The nanobody in this run covered a patch of the lineage-specific thermal regulator protein from Clostridia, made of tyrosine-rich helical surface and neighbouring strands that carry basic side chains. All structures and binding effects described here were computed, not measured in a laboratory.

Target sequence: MVNILTSKDSFKFRIVELILLAMLKNEDKYGYQISQEVSDLSNGYLCLKEGSMYPVLYKLMEKGYIKSRTEKIGEKRTRVYYHLEDSGREYLKETKSNYINNVKIICKIAEISKDELFSSET

Starting nanobody: QVQLVESGGGLVQSGDSLRLSCTASGRTFSIIANGWYRQAPGKRRELVADIFSFGEINYADSVKGRFTISRDNTKDTVYLQMNSLKPEDTAVYYCNALDGFTGIQYWGKGTQVTVSS

Predicted structure:
Amino acid sequence: MVNILTSKDSFKFRIVELILLAMLKNEDKYGYQISQEVSDLSNGYLCLKEGSMYPVLYKLMEKGYIKSRTEKIGEKRTRVYYHLEDSGREYLKETKSNYINNVKIICKIAEISKDELFSSET
Amino acid sequence: QVQLVESGGGLVQSGDSLRLSCTASGRTFSIIANGWYRQAPGKRRELVADIFSFGEINYADSVKGRFTISRDNTKDTVYLQMNSLKPEDTAVYYCNALDGFTGIQYWGKGTQVTVSS
């Protein structure tokens, strides 16, 4: 794999990638549904804007990790659902592992203890 | 709500060119993708070309090198320039738009393109 540093290979891109793959693990979802559920799960801390979400969805589809399908919701309206392919399930495992390793490295550098990470008050 | 109006279809001869236009109205600010699809008699609707706000453009293999999709953001209009038309390009051409905020695709009524040999 060529290690090319671009905006599409950024740390932010990899975080969004992990979130999208994880949100699709158990059921097909449409874009707004994903954004809303992420907001709900994060108590509003995470807001996947369309400008961040759709380029990543596109790239995941291009790689064959997810596919889209449409459902009619009106005479001239359809809704686009995304589906996690088997190859995408394998990639999710890899993405998770990489994220865990990155978090461990950052915690070591920033001297964030395990107790601090999981029991903090805000 | 988004409404789409196609124009530019018609009857032409093999080798001719046509330019299709699709103008969007309504709440267009969150459209992140536009596309042209076509449906020939007895066939499924197929993607011809699409264009994304983040710069990606895709073409069906059957039209690469002959068709060009473009968008004029100031007019909320997407175009399909169709060159070197062939009888197999005969179809009803539909434009669509994907609203990134709602995840809803809106579709036009379609415009007939007929290419005689």
């Amino acid at each position: 794999m060529v290690n090319i540093l671009t905006s599409k290979d950024s740390f932010k891109f990899r975080i969004v990638e992990l979130i999208l793959l994880a949100m699709l693990k158990n059921e097909d979802k449409y874009g707004y549904q994903i954004s809303q559920e992420v907001s709900d799960l994060s108590n509003g801390y995470l807001c996947l804007k369309e400008g961040s979400m759709y380029p990543v969805l596109y790239k995941l589809m291009e790689k064959g990790y997810i596919k889209s399908r449409t459902e009619k919701i009106g005479e001239k309206r359809t809704r686009v659902y995304y589906h996690l392919e088997d190859s995408g399930r394998e990639y999710l495992k890899e993405t998770k592992s990489n994220y865990i390793n990155n978090v461990k490295i950052i915690c070591k550098i920033a001297e964030i203890s395990k107790d601090e990470l999981f029991s903090s008050e805000t | 709500q988004v409404q789409l109006v196609e124009s530019g279809g018609g009857l032409v001869q093999s080798g001719d060119s046509l330019r299709l236009s699709c103008t969007a109205s309504g709440r267009t600010f969150s459209i992140i993708a536009n596309g042209w699809y076509r449906q020939a008699p007895g066939k499924r609707r197929e993607l011809v070309a699409d264009i994304f706000s983040f710069g990606e453009i895709n073409y069906a293999d059957s039209v690469k090198g002959r068709f060009t999709i473009s968008r004029d953001n100031t007019k909320d209009t997407v175009y399909l320039q169709m060159n070197s038309l062939k009888p197999e390009d005969t179809a009803v051409y539909y434009c669509n738009a994907l609203d990134g905020f709602t995840g809803i695709q809106y579709w036009g009524k379609g415009t007939q393109v007929t290419v005689s040999s």

Residues are numbered sequentially along each chain, without an antibody numbering scheme. At the start, the binder's CDR1 and CDR2 rested on the target helix bearing Y54, P55 and Y58. CDR3 reached target Y32 and E50, then ran alongside the strand spanning R77 to V80. Each step edited the parent sequence, meaning the best design up to that point.

## Step 1: G100W+I104P

The predicted effect of G100W+I104P was much weaker binding. In CDR3, the G100 backbone had hydrogen-bonded to target Y54, and I104 had packed against target I73 and R77. The variant could not be placed reliably. Tryptophan's bulk or proline's rigidity could have been responsible, and the parent sequence stayed.

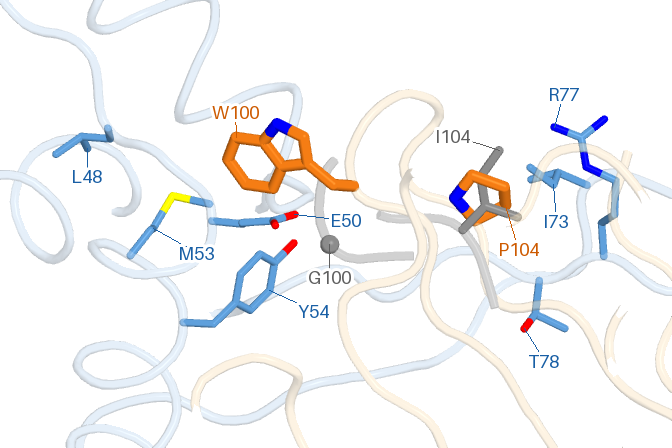
G100W+I104P near target E50, Y54, I73 and R77, with old side chains gray, new ones orange and target residues blue. These views use one predicted model apiece and draw its polar contacts as dashes; some don't hold up in repeat predictions, and the text doesn't count them.

## Step 2: S30L

With S30L in the binder, predicted affinity fell sharply, and the edit was dropped. This CDR1 serine had made no consistent contact, and the leucine variant had no dependable binding mode, so the contacts leave the loss unexplained.

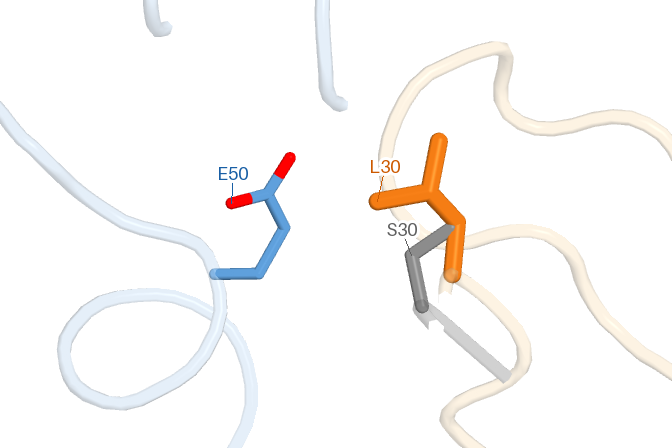
S30L beside target E50.

## Step 3: I32L+F52V+N58F

The computed outlook for I32L+F52V+N58F was strongly negative. CDR1's I32 had leaned on target Y54, while in CDR2, F52 had packed against target Y58 and N58 had hydrogen-bonded to it. No clear complex emerged. Removing a ring and a polar partner from around Y58 may have hurt, and the set was discarded.

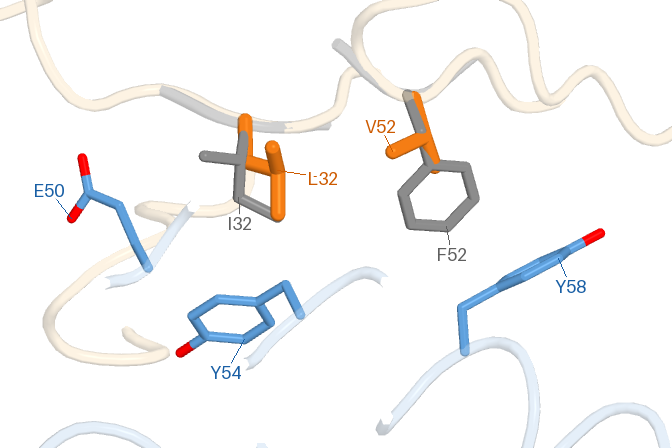
I32L and F52V, overlaid on the earlier pose, near target E50, Y54 and Y58.

## Step 4: L98P

Predicted binding by the L98P variant trailed far behind that of the parent sequence, which was retained. L98, early in CDR3, had only grazed target Y54 and V80. The variant's placement was uncertain, perhaps because proline distorted the loop's backbone.

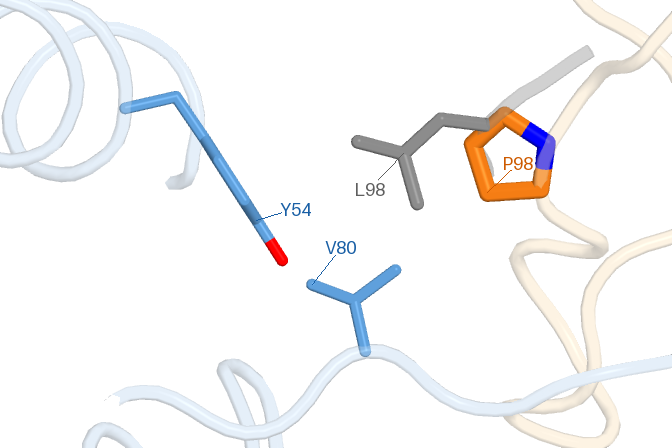
L98P, overlaid on the earlier pose, with target Y54 and V80.

## Step 5: I32F+F54H+T102I

Modelled binding went down steeply with I32F+F54H+T102I. Binder I32 had contacted target Y54, CDR2's F54 had covered target Y54, P55 and Y58, and CDR3's T102 had brushed target Y30 and Y32. With no trustworthy complex to inspect, no single edit could be blamed, and none was kept.

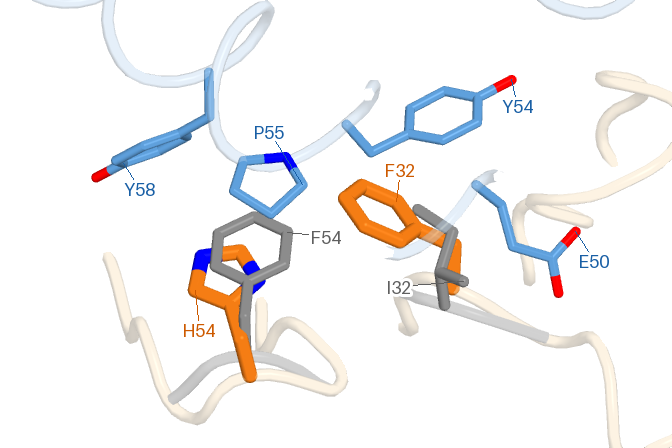
I32F and F54H, overlaid on the earlier pose, near target Y54, P55 and Y58.

## Step 6: F54I+F101L+G103L

With F54I+F101L+G103L, the binder's predicted hold loosened greatly. The set removed the F54 ring from the target helix and the F101 ring from target Y32. It also added bulk at G103, whose backbone had paired with target V80. Any of these might explain the lack of a convincing pose, and the parent sequence stood.

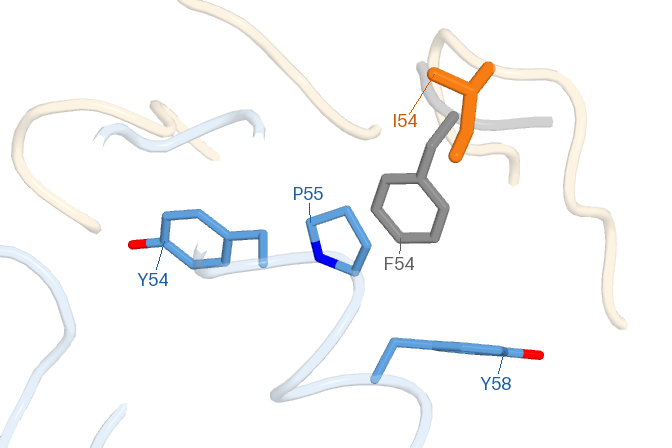
F54I, overlaid on the earlier pose, against target Y54, P55 and Y58.

## Step 7: F54H+T102I

F54H+T102I was expected to make binding much weaker and was set aside. The complex was again unresolved, so the loss in step 5 did not require I32F. Smaller, more polar histidine may have covered target Y54, P55 and Y58 poorly, although T102I could also have been the cause.

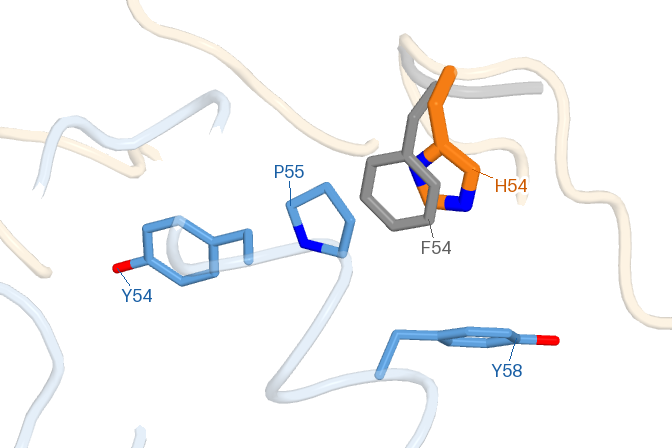
F54H, overlaid on the earlier pose, beside target Y54, P55 and Y58.

## Step 8: F54W

Putting in F54W raised predicted affinity. Tryptophan met the same target residues as phenylalanine, Y54, P55 and Y58, and its broader ring probably covered them better. The gain came even though binder E56 and N58 lost their contacts with target Y58, and E56 now lay near the like-charged target E62. This variant became the parent sequence.

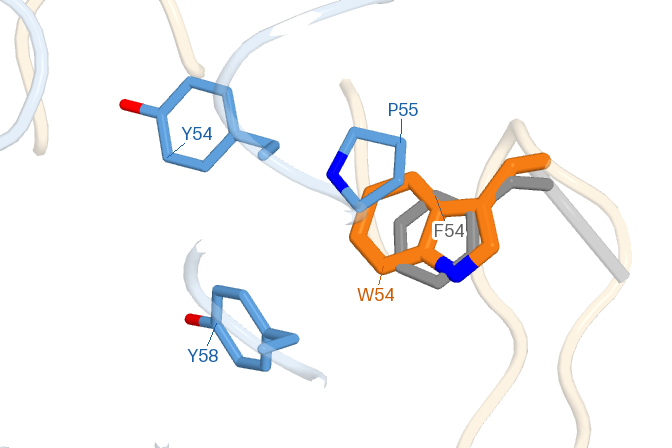
F54W against target Y54, P55 and Y58.

## Step 9: T102Q+G103Y

For T102Q+G103Y, the modelled outlook was very unfavorable. In the parent sequence, the backbones of T102 and G103 had hydrogen-bonded to target R79 and V80, respectively. The variant had no reliable pose and was dropped. Larger side chains may have crowded this close approach.

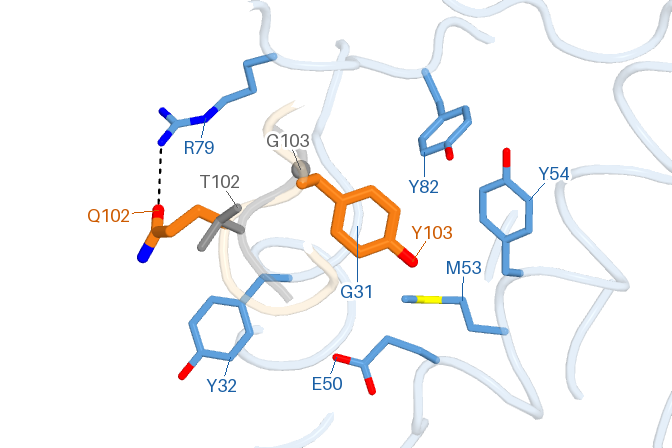
T102Q+G103Y among target Y32, Y54, R79 and Y82.

## Step 10: I32R

Computed binding by I32R fell far short of the parent sequence's, so isoleucine stayed. No credible complex was obtained. A long, charged side chain presumably fitted badly where a compact hydrophobic one had packed on target Y54.

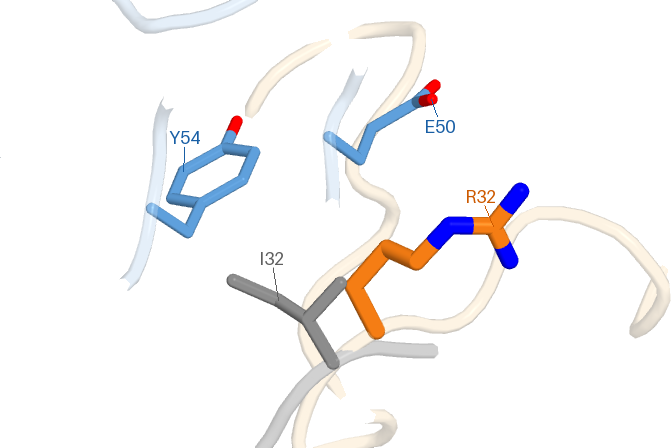
I32R near target E50 and Y54.

## Step 11: I32V

Predicted binding stayed about level with I32V. Valine kept the packing on target Y54 and also touched target E50. Binder L98 settled against that same tyrosine, while binder K109 left target K76. A small, branched hydrophobe apparently sufficed, but the edit was not adopted.

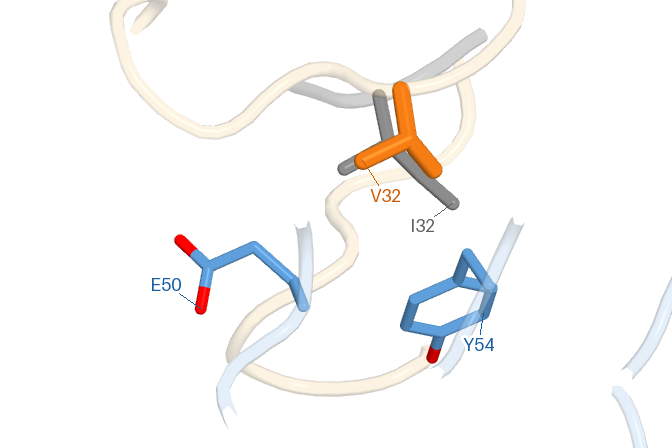
I32V with target E50 and Y54.

## Step 12: I32T+G103A

With I32T+G103A, the modelled grip slackened severely, and neither edit was kept. Threonine put a hydroxyl where I32 had met target Y54, and alanine added a methyl where G103 had paired with target V80. Either could have cost the variant its well-defined pose.

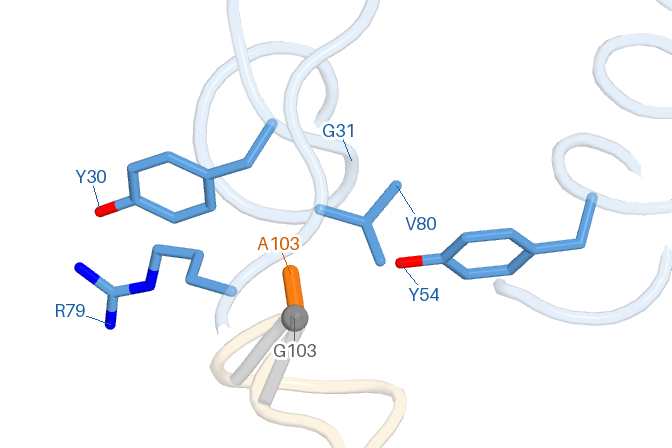
G103A near target G31, Y54, R79 and V80.

## Step 13: E56R+F101R

The predicted effect of E56R+F101R was stronger binding. In CDR2, R56 replaced an acid near target E62 and hydrogen-bonded to the backbone of target Y58. In CDR3, R101 gave up phenylalanine's packing on target Y32 but kept the backbone bond to target E50. Relief of charge repulsion is a plausible explanation, though neither edit was tested alone. Both entered the parent sequence.

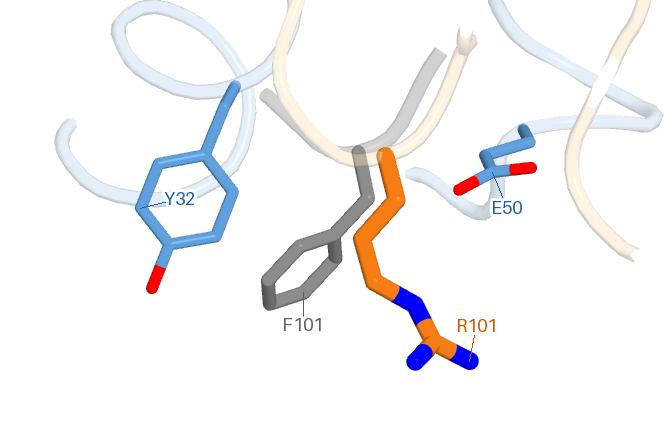
F101R beside target Y32 and E50.

## Step 14: I104V

When I104V went in, predicted affinity held roughly steady. Valine packed on target I73 and R77 as isoleucine had, suggesting that the extra carbon contributed little. The parent sequence was unchanged.

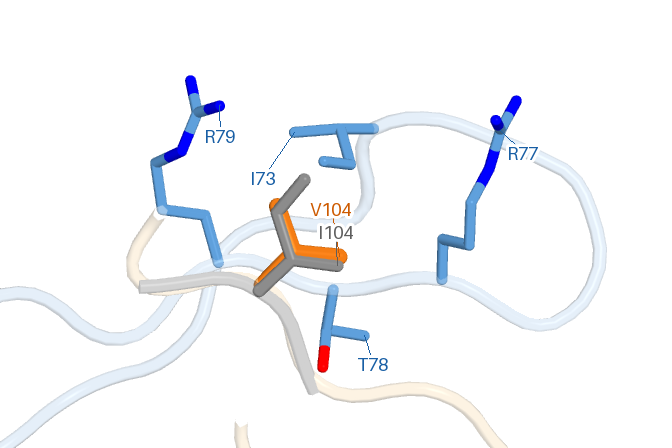
I104V with target I73, R77 and R79.

## Step 15: L98G+I104D+Q105L

The computed outlook for L98G+I104D+Q105L was positive, and all three CDR3 edits were carried forward. D104 exchanged packing on target I73 for salt bridges with target R77 and R79. L105 lost glutamine's side-chain hydrogen bond to target T78 but kept the backbone pairing there and the packing on target V80. G98 shed leucine's marginal contacts.

The surrounding hydrogen bonds shifted too. Binder S30 engaged target E50 as R101 released it, and the T102 backbone paired with target Y32. The G103 backbone left target V80 and took over G100's bond to target Y54. Charge complementarity at D104 may have driven the gain, but it was not isolated.

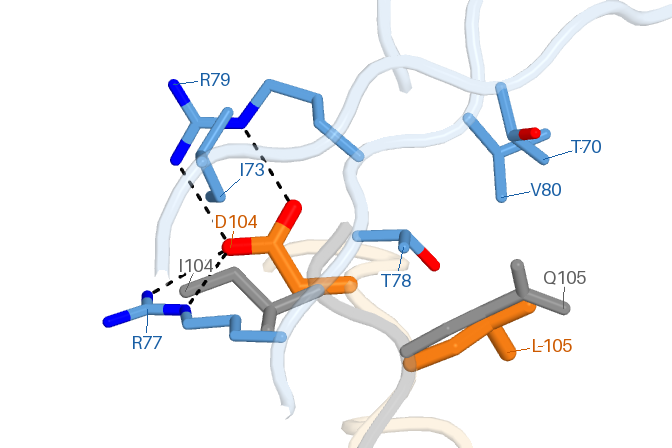
I104D and Q105L along target R77, T78, R79 and V80.

## Step 16: G100I

Predicted binding by G100I lagged far behind that of the parent sequence, and glycine stayed. G100 had only skimmed target E50 and Y54. Isoleucine packed against E50, but the bonds from binder S30 to E50 and from T102 to target Y32 disappeared. As perhaps with tryptophan in step 1, the loop seemed unable to accommodate bulk here.

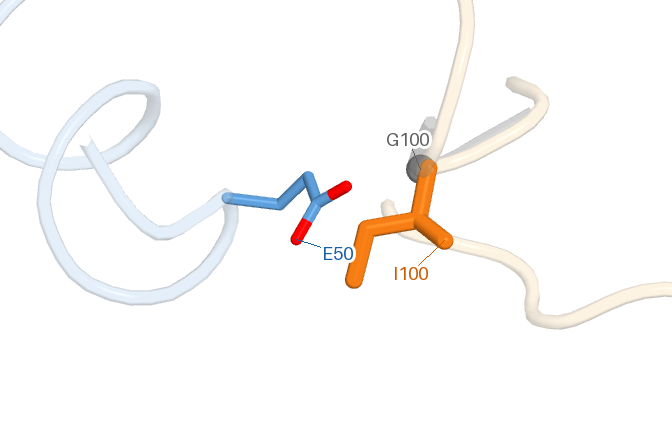
G100I against target E50.

## Step 17: F52R+R101M+T102R

With F52R+R101M+T102R, expected binding went down. R52 still packed on target Y58, and M101 turned arginine's glancing contacts into packing on target Y32 and a backbone bond to target E50. However, R102 lost threonine's backbone pairing with Y32 and sat near target R79. That repulsion may have outweighed any benefit, and the set was not kept.

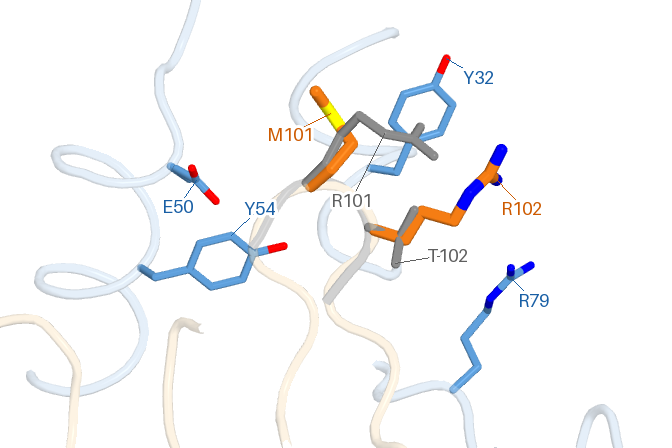
R101M and T102R near target Y32, E50, Y54 and R79.

## What the target wanted

The best design came from step 15 and carried F54W, E56R, L98G, F101R, I104D and Q105L. It was predicted to bind far better than the starting nanobody, although its modelled interface was only moderately certain.

Final sequence: QVQLVESGGGLVQSGDSLRLSCTASGRTFSIIANGWYRQAPGKRRELVADIFSWGRINYADSVKGRFTISRDNTKDTVYLQMNSLKPEDTAVYYCNAGDGRTGDLYWGKGTQVTVSS

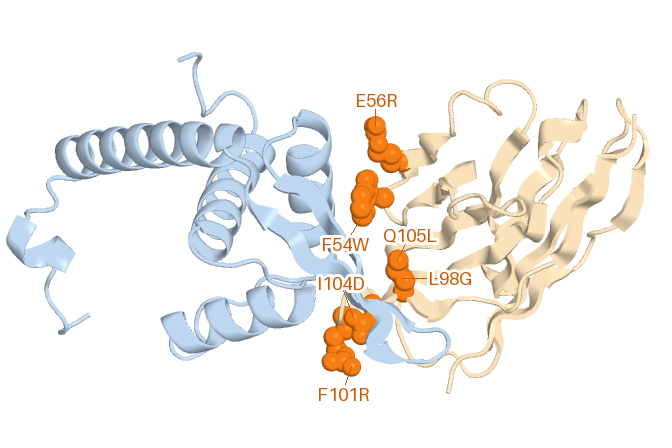
The final complex, with the target pale blue, the binder pale orange and side chains changed from the start shown as orange spheres.

Against the target's Y54, P55 and Y58, the predictions favored a broad aromatic at binder position 54, supported by F52, N58 and a compact hydrophobe, isoleucine or valine, at 32. They also favored sets of edits that complemented local charge: binder R56 formed a salt bridge with target E62 in the final model, and D104 faced target R77 and R79.

Much of the remaining interface ran through backbone. Binder T102 paired with target Y32, L105 with target T78, and framework W107 with target K76, while L105 and Y106 packed on target V80 and R77, respectively. Small, polar S30 reached target E50.

The predictions argued against leucine at binder position 30, arginine at 32, proline at 98 and bulk at 100. On the weaker evidence of combined edits, they also favored keeping T102 and G103, and avoiding both a smaller side chain at binder position 54 and positive charge beside target R79.